Interviewer: What surface does this minibinder cover on its target, the transcriptional regulator MraZ from Nitrospira sp.?

Designer: A largely hydrophobic patch of helices and neighbouring strands, edged by loops and polar side chains. All structures and binding outcomes here are computed, not measured.

Interviewer: The target sequence is: MFAGEHLCKVDEKGRFLIPSPLREQFQAEGNQVMFLKNTEQTLWMYSAKEWEKVLERTRATLDEDQSRLFMHHVMAQAGASDIDKTGRVLIPSRLRKLVPMDDDQEIYLVGMYHRLEIWGPSEWRRYLTRNEDRVEQDMAKIQNLL

The starting binder is: SDEDDAFEAELERRYDSDEDPIRQAFREARRQGDEEIIFVIPLLVEFDFGDFGRRLARELLERLRRR

The two are predicted to dock like this:
Amino acid sequence: MFAGEHLCKVDEKGRFLIPSPLREQFQAEGNQVMFLKNTEQTLWMYSAKEWEKVLERTRATLDEDQSRLFMHHVMAQAGASDIDKTGRVLIPSRLRKLVPMDDDQEIYLVGMYHRLEIWGPSEWRRYLTRNEDRVEQDMAKIQNLL
Amino acid sequence: SDEDDAFEAELERRYDSDEDPIRQAFREARRQGDEEIIFVIPLLVEFDFGDFGRRLARELLERLRRR
Repeated sequence: MFAGEHLCKVDEKGRFLIPSPLREQFQAEGNQVMFLKNTEQTLWMYSAKEWEKVLERTRATLDEDQSRLFMHHVMAQAGASDIDKTGRVLIPSRLRKLVPMDDDQEIYLVGMYHRLEIWGPSEWRRYLTRNEDRVEQDMAKIQNLL
Repeated sequence: SDEDDAFEAELERRYDSDEDPIRQAFREARRQGDEEIIFVIPLLVEFDFGDFGRRLARELLERLRRR
């Protein structure tokens, strides 16, 4: 289970150190990271083990032709990297552009149970602000019912 | 579940039409308790499969309705 938010620095080659709370789990689950593009200018990170579970469930749901097309679409948006001896992992260069980093070359890793999400710091702060505003609006509606 | 409620609300915000096959397929899968289709639909949305995703959702919806 992946939880929390973790600030990481990305070096000039595009590598970052996986935070120690998370590192043991990734190493136990295949020592490889699958990075995937999604629709919101973030990347998803799966361990090899967790990614295989996603694929198994998808194949169980889809027929053979659907599964092949699904895999084609997913693998066009994916990249794998091994975790090195020091606990660093490379974000593949074609995916790295999708995470807008400020001059500080920093990212947030955000735990989402069976995966992590990679966010640029500005995008993460904007996301939290949007959610905070929605919570305030929802509380105002509740207060009006009282 | 609360996760499924939240994702359904997100679909309503993201897709204005109640006739969208992604919205319909997710709602019907929830109504029938089809945990595997409930699992797959979010992947079609998150990975931005475009027209392929809508066609697949329509096929899954047709499968659910034949049960």

The first design has Asp16Pro and Phe47Met. The binder's Asp16, in a loop, has no steady contact. Its Phe47, in helix 3, packs against the target's Leu36, Trp44, Trp51 and Val74, with a backbone hydrogen bond to Gln77. Which way does predicted binding move?

Designer: Upward, making this the current lead. Met47 keeps only the tryptophans, Pro16 stays clear of the target, and binder Glu35 and Asp48 gain backbone hydrogen bonds to target Arg57 and His73. Flexible methionine may seat better, or proline may stiffen its loop; neither is isolated.

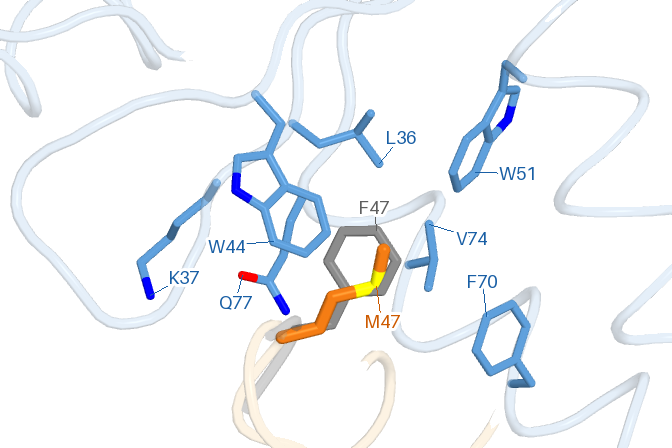
Phe47Met near target Leu36, Trp44, Trp51 and Val74, with the old side chain gray, the new one orange and target residues blue. Dashes in these pictures mark polar contacts in a single prediction; some don't hold up in repeat predictions, and the text doesn't count them.

Interviewer: Next come Glu3Asp and Phe39Ile. Binder Glu3, in helix 1, has no lasting contact, while Phe39, in helix 3, lies against target Val54 and Arg57. What happens to the modelled strength of the complex?

Designer: It falls sharply, and no reliable placement emerges. Isoleucine, branched close to the backbone, may fit poorly where the flat ring sits, though Asp3 could contribute.

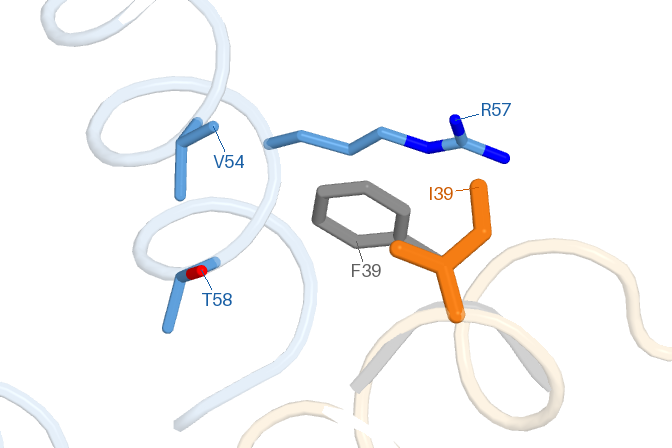
Phe39Ile laid onto the earlier pose, beside target Val54, Arg57 and Thr58.

Interviewer: Consider Phe49Pro with Arg63Pro. The binder's loop residue Phe49 touches target Phe70, His73 and Val74; Arg63, in helix 4, hydrogen-bonds to target Thr61's backbone. How would you classify the predicted effect?

Designer: Strongly affinity-reducing, with no dependable pose. The prolines remove an aromatic ring and a hydrogen-bond donor, and Pro63 probably disrupts its helix.

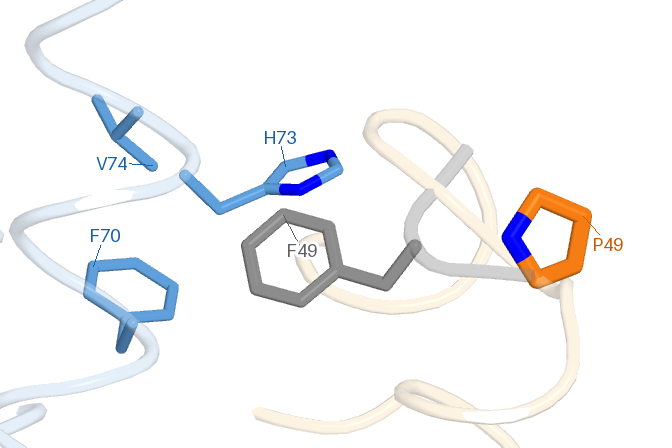
Phe49Pro superimposed on the earlier pose, with target Phe70, His73 and Val74.

Interviewer: Now Phe39Tyr and Asp48Ala. Binder Phe39 rests on target Val54 and Arg57, and loop residue Asp48 meets target Thr39 and His73. Where does computed binding go?

Designer: Downward. Tyr39 keeps the ring's partners, but Ala48 only grazes Thr39 and the His73 hydrogen bond disappears. Losing aspartate's polar side chain may loosen the loop, though tyrosine could share the cost.

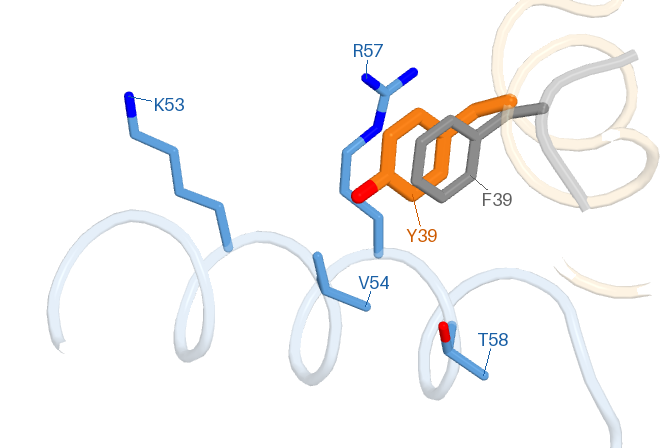
Phe39Tyr beside target Lys53, Val54, Arg57 and Thr58.

Interviewer: What do Phe39Leu and Phe52Tyr do to predicted strength? Binder Phe39 contacts target Val54 and Arg57, and Phe52, in helix 4, contacts target Leu69.

Designer: They weaken it greatly, leaving the binder's position uncertain. Both mutations are chemically modest, and the contacts don't explain such a drop.

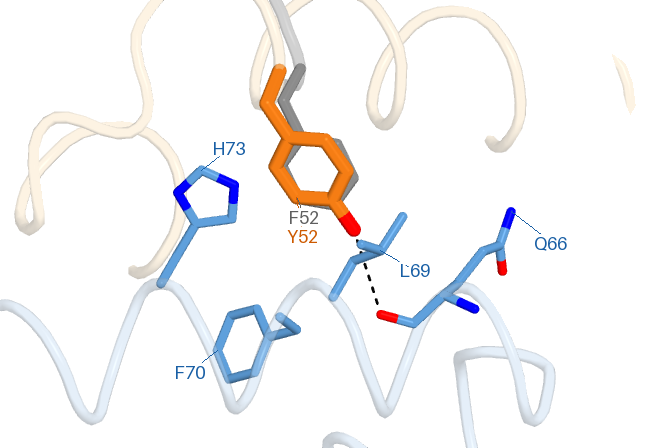
Phe52Tyr with target Gln66, Leu69, Phe70 and His73.

Interviewer: Take Glu35Asp and Pro42Gln, both in binder helix 3. Glu35 has a backbone hydrogen bond to target Arg57; Pro42 has no steady partner. How is this variant classed?

Designer: Affinity-enhancing in the prediction, so it becomes the current lead. Asp35 just brushes Arg57, and Gln42 makes no steady contact. Binder Val40 gains target Thr58, while Met47 trades Trp51 for target Leu36 and Val74. Removing a mid-helix proline plausibly lets the helix settle, but the mutations aren't separated.

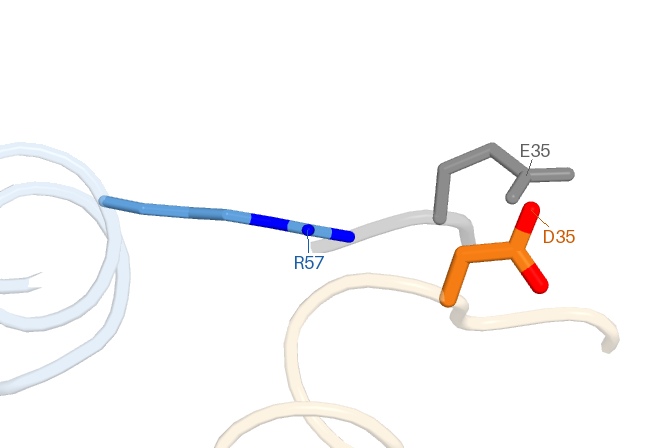
Glu35Asp beside target Arg57.

Interviewer: Then Phe39Glu and Leu43Asn. In binder helix 3, Phe39 covers target Val54 and Arg57, and Leu43 touches target Trp44. Which direction does predicted binding take?

Designer: Steeply downward, without a trustworthy pose. Glutamate could in principle pair with Arg57, but burying polar groups against a greasy surface probably costs much more than that returns.

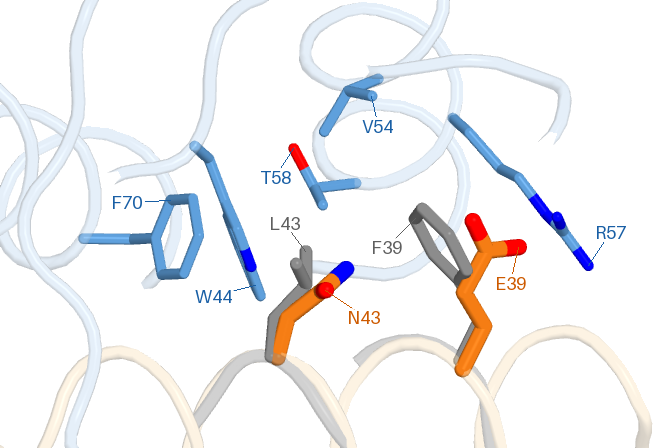
Leu43Asn and Phe39Glu laid onto the earlier pose, near target Trp44, Val54, Arg57, Thr58 and Phe70.

Interviewer: In binder helix 4, Leu56 packs against target Leu62 and Gln66, and Arg63 bonds to target Thr61's backbone. What do Leu56Met and Arg63Phe do to the modelled complex?

Designer: They weaken it substantially. Met56 retains only Gln66, Phe63 finds no steady partner, and binder Glu36 loses Thr61. Phenylalanine's side chain cannot donate a hydrogen bond, so the hold around the target's Leu62 loop probably slackens.

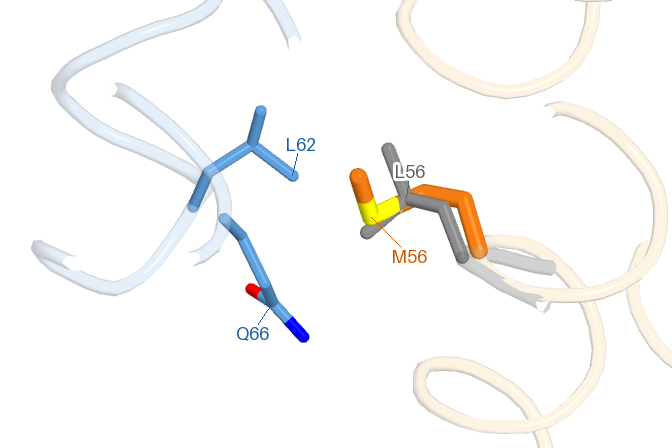
Leu56Met with target Leu62 and Gln66.

Interviewer: Classify Leu43Ile with Arg63Ile. Binder Leu43 leans on target Trp44, and Arg63 has that bond to Thr61.

Designer: Predicted to be heavily affinity-reducing. Ile43 touches target Phe70 instead of Trp44, and Ile63 scarcely reaches target Gln66. The lost hydrogen bond may matter again, as may isoleucine's poorer fit in helices.

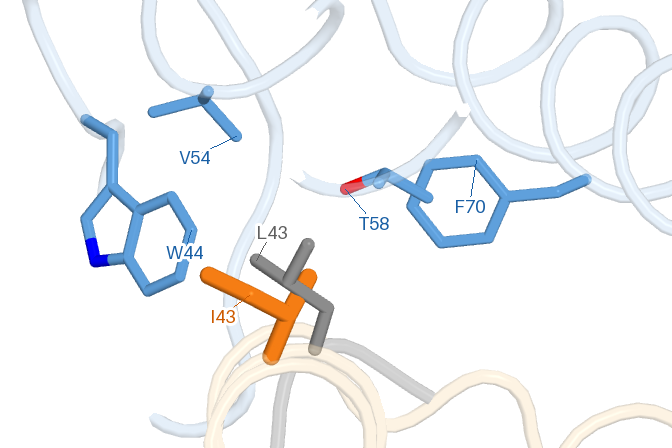
Leu43Ile among target Trp44, Val54, Thr58 and Phe70.

Interviewer: Next are Val40Pro and Leu44Ile, in binder helix 3. Val40 sits against target Thr58 and Thr61, and Leu44 against target Phe70. How does computed binding move?

Designer: Far downward, and the binder has no convincing placement. Proline likely distorts the helix right at the interface; isoleucine's share is unknown.

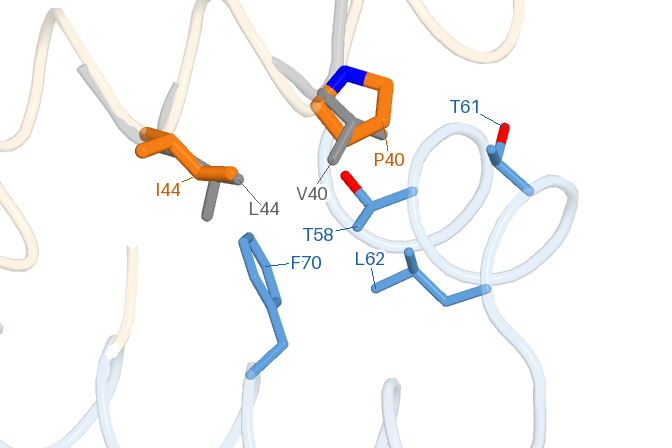
Val40Pro and Leu44Ile with target Thr58, Thr61, Leu62 and Phe70.

Interviewer: What about Phe39Leu with Arg63Lys? Binder Phe39 meets target Val54 and Arg57, and Arg63 meets target Thr61's backbone. What happens to predicted strength?

Designer: Nothing notable, so the current lead stays. Leu39 keeps both partners, while Lys63 preserves the backbone hydrogen bond and adds another to Thr61. Lysine, also long and positive, seems a fair substitute, and leucine is tolerated in this setting.

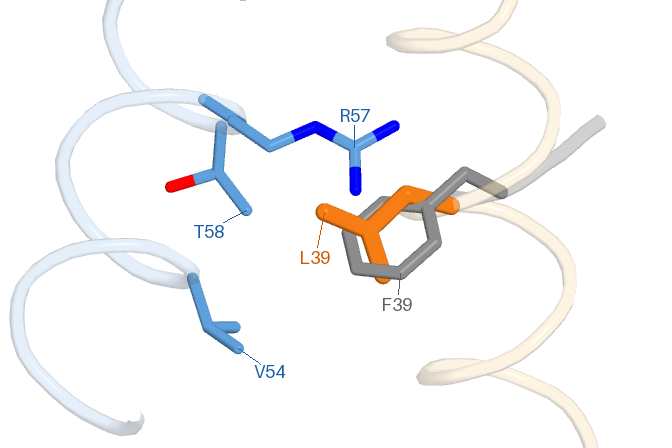
Phe39Leu beside target Val54, Arg57 and Thr58.

Interviewer: Now Phe39Tyr, at that Val54 and Arg57 contact, comes with Glu46Gln. Binder Glu46, in helix 3, bonds backbone to backbone with target Thr39, packs against target Trp44 and forms a salt bridge with target Arg115. Enhancing, reducing or neutral?

Designer: About neutral in the prediction. Tyr39 keeps only Arg57. Gln46 loses the salt bridge but holds Thr39 and Trp44, suggesting the charge is dispensable.

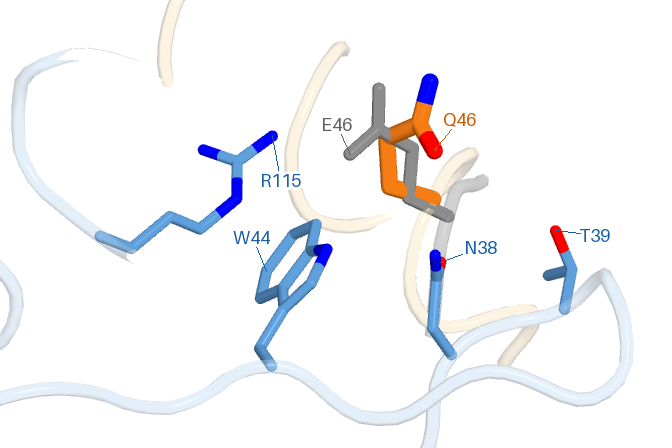
Glu46Gln with target Asn38, Thr39, Trp44 and Arg115.

Interviewer: Binder Phe39 packs against target Val54 and Arg57, and Leu43 against target Trp44. Where do Phe39Asn and Leu43Ile send expected binding?

Designer: Sharply down, with no clear docking position. Small, polar asparagine probably cannot replace the ring's packing. Ile43 also appears in an earlier large drop, so either could be responsible.

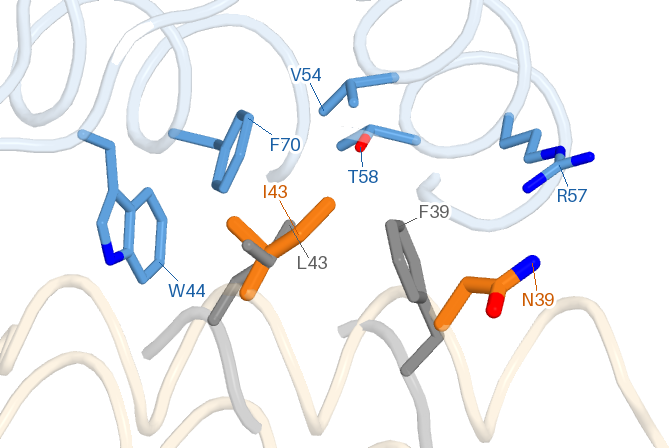
Leu43Ile and Phe39Asn near target Trp44, Val54, Arg57, Thr58 and Phe70.

Interviewer: Suppose Phe39Tyr comes with Glu46Asp. Binder Phe39 touches target Val54 and Arg57, and Glu46 touches target Thr39, Trp44 and Arg115. What does that do to modelled strength?

Designer: Very little; the current lead stands. Tyr39 again holds only Arg57. The shorter Asp46 misses Arg115 but retains Trp44 and the Thr39 bond, which needs no particular side chain. Tyrosine's tolerance here also casts suspicion on Asp48Ala for the earlier decline, though that came on a different lead.

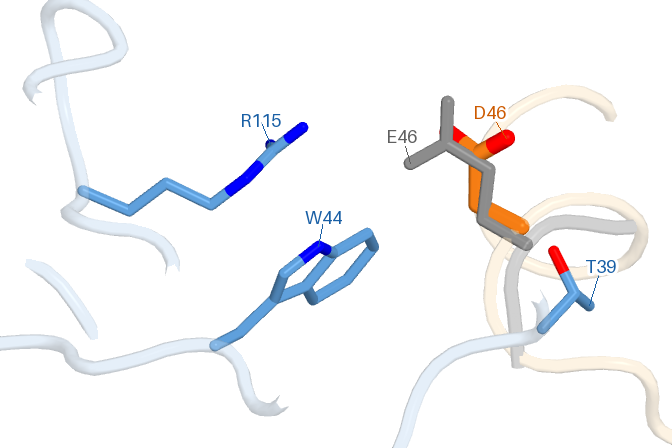
Glu46Asp with target Thr39, Trp44 and Arg115.

Interviewer: How do you classify Val40Asn with Phe49Thr? Binder Val40 contacts target Thr58 and Thr61, and Phe49 spans target Phe70, His73, Val74 and Gln77.

Designer: Severely affinity-reducing by prediction, and no credible pose results. Both positions become more polar, and threonine is probably too small to cover the ring's footprint.

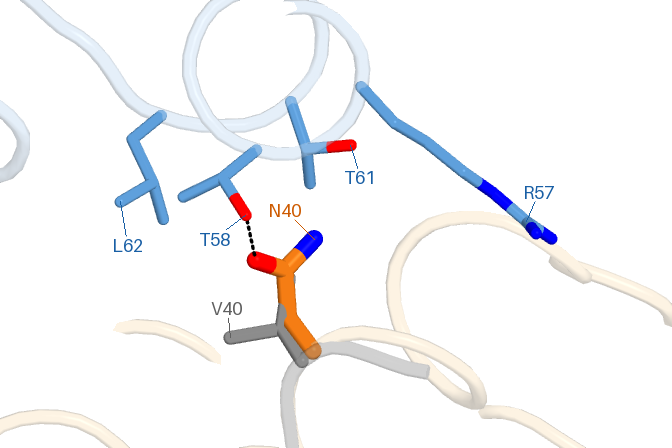
Val40Asn beside target Arg57, Thr58, Thr61 and Leu62.

Interviewer: Then Met47Ala and Phe52Glu. Binder Met47 reaches target Leu36, Trp44 and Val74, while Phe52 lies on target Leu69, Phe70 and His73. Which way does computed binding shift?

Designer: A long way down. Ala47 keeps only Trp44. Glu52 keeps Leu69 and hydrogen-bonds to His73, but loses Phe70. Binder Asp48 gains a salt bridge with target Lys37, yet the new polar contacts apparently cannot repay the lost hydrophobic packing.

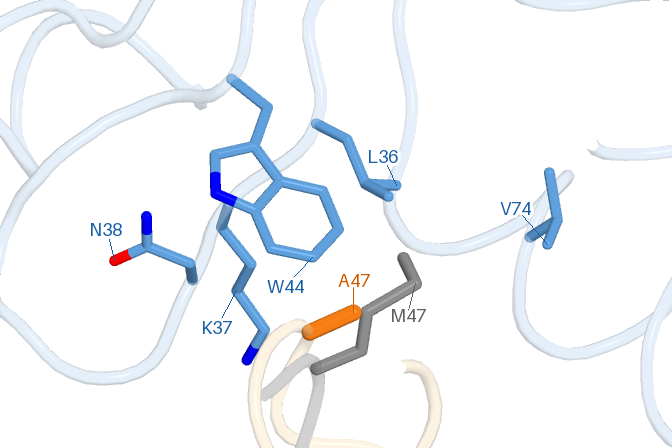
Met47Ala with target Leu36, Lys37, Asn38, Trp44 and Val74.

Interviewer: What do Phe39Leu and Arg63Asn do to predicted strength? The old binder residues touch target Val54 and Arg57, and target Thr61's backbone, respectively.

Designer: They weaken it. Leu39 holds only Arg57, and Asn63 has no lasting contact. This differs from the neutral Leu39 and Lys63 design only at position 63, so asparagine accounts for the gap, probably because it is too short to reach Thr61.

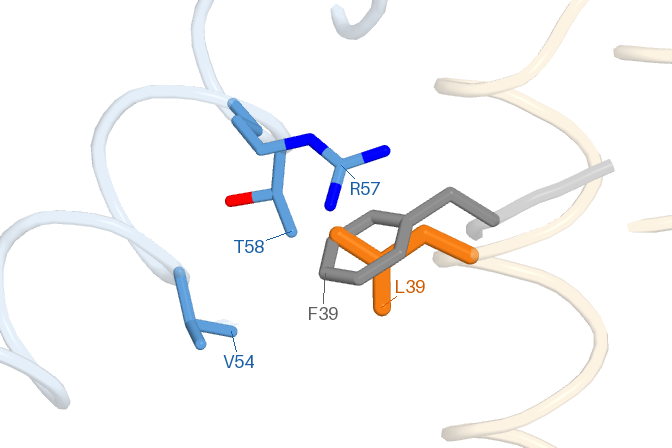
Phe39Leu near target Val54, Arg57 and Thr58.

Interviewer: Consider Glu36Gly with Phe52Tyr. Binder Glu36, in helix 3, packs against target Arg57 and Thr61, forming a salt bridge with the arginine. Phe52 rests on target Leu69, Phe70 and His73. How is the variant classed?

Designer: Affinity-enhancing, as predicted, and it becomes the current lead. Gly36 merely skims Thr61. Tyr52 keeps the ring's partners and adds a hydrogen bond to Phe70's backbone, while binder Val40 and Leu60 gain target Leu62. The hydroxyl may help, or glycine may allow closer approach. Tyr52 fares badly alongside Leu39 on an earlier lead, so any benefit seems to depend on context.

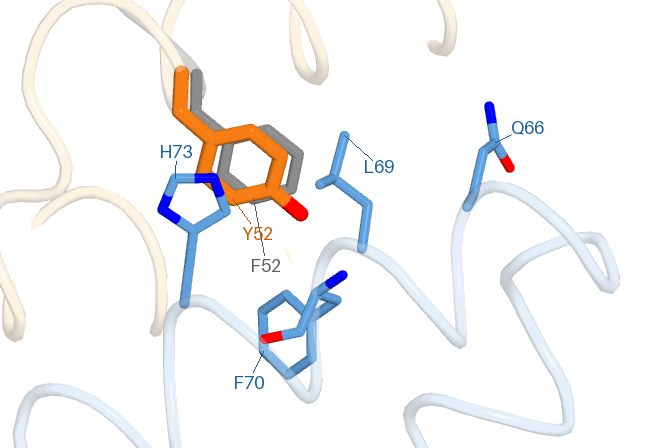
Phe52Tyr beside target Gln66, Leu69, Phe70 and His73.

Interviewer: Which design is best overall?

Designer: That one, carrying Asp16Pro, Glu35Asp, Glu36Gly, Pro42Gln, Phe47Met and Phe52Tyr. Its interface is confidently modelled, and its predicted binding is far better than the starting binder's.

Its sequence is: SDEDDAFEAELERRYPSDEDPIRQAFREARRQGDDGIIFVIQLLVEMDFGDYGRRLARELLERLRRR

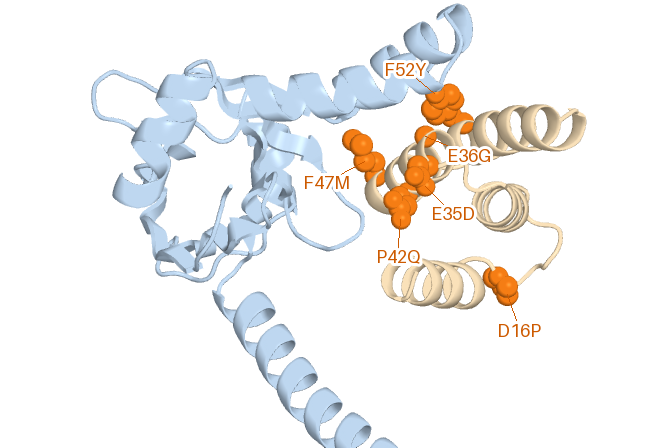
The whole final complex, with the target pale blue, the binder pale orange and side chains that differ from the start as orange spheres.

Interviewer: So what does this target want from a binder?

Designer: The predictions favor a continuous hydrophobic face. On the binder, that means Phe39 against target Val54, Arg57 and Thr58, with tyrosine or leucine sometimes tolerated; Val40 by target Thr58, Thr61 and Leu62; leucines at 43 and 44 over target Phe70; and Met47 against target Leu36, Trp44 and Val74. They favor aromatic rings at binder 49 and 52 around target His73, and leucines at 56 and 60 by target Leu62.

At the edges, they favor a long, positive hydrogen-bond donor at binder 63 for target Thr61's backbone, and keeping Asp48 beside target Thr39. Salt bridges from binder 36 and 46 appear expendable.

With the caveat that mutations come in pairs, the predictions argue against prolines in the contacting helices, isoleucine at binder 39, 43 or 44, and small polar or charged replacements within the hydrophobic face.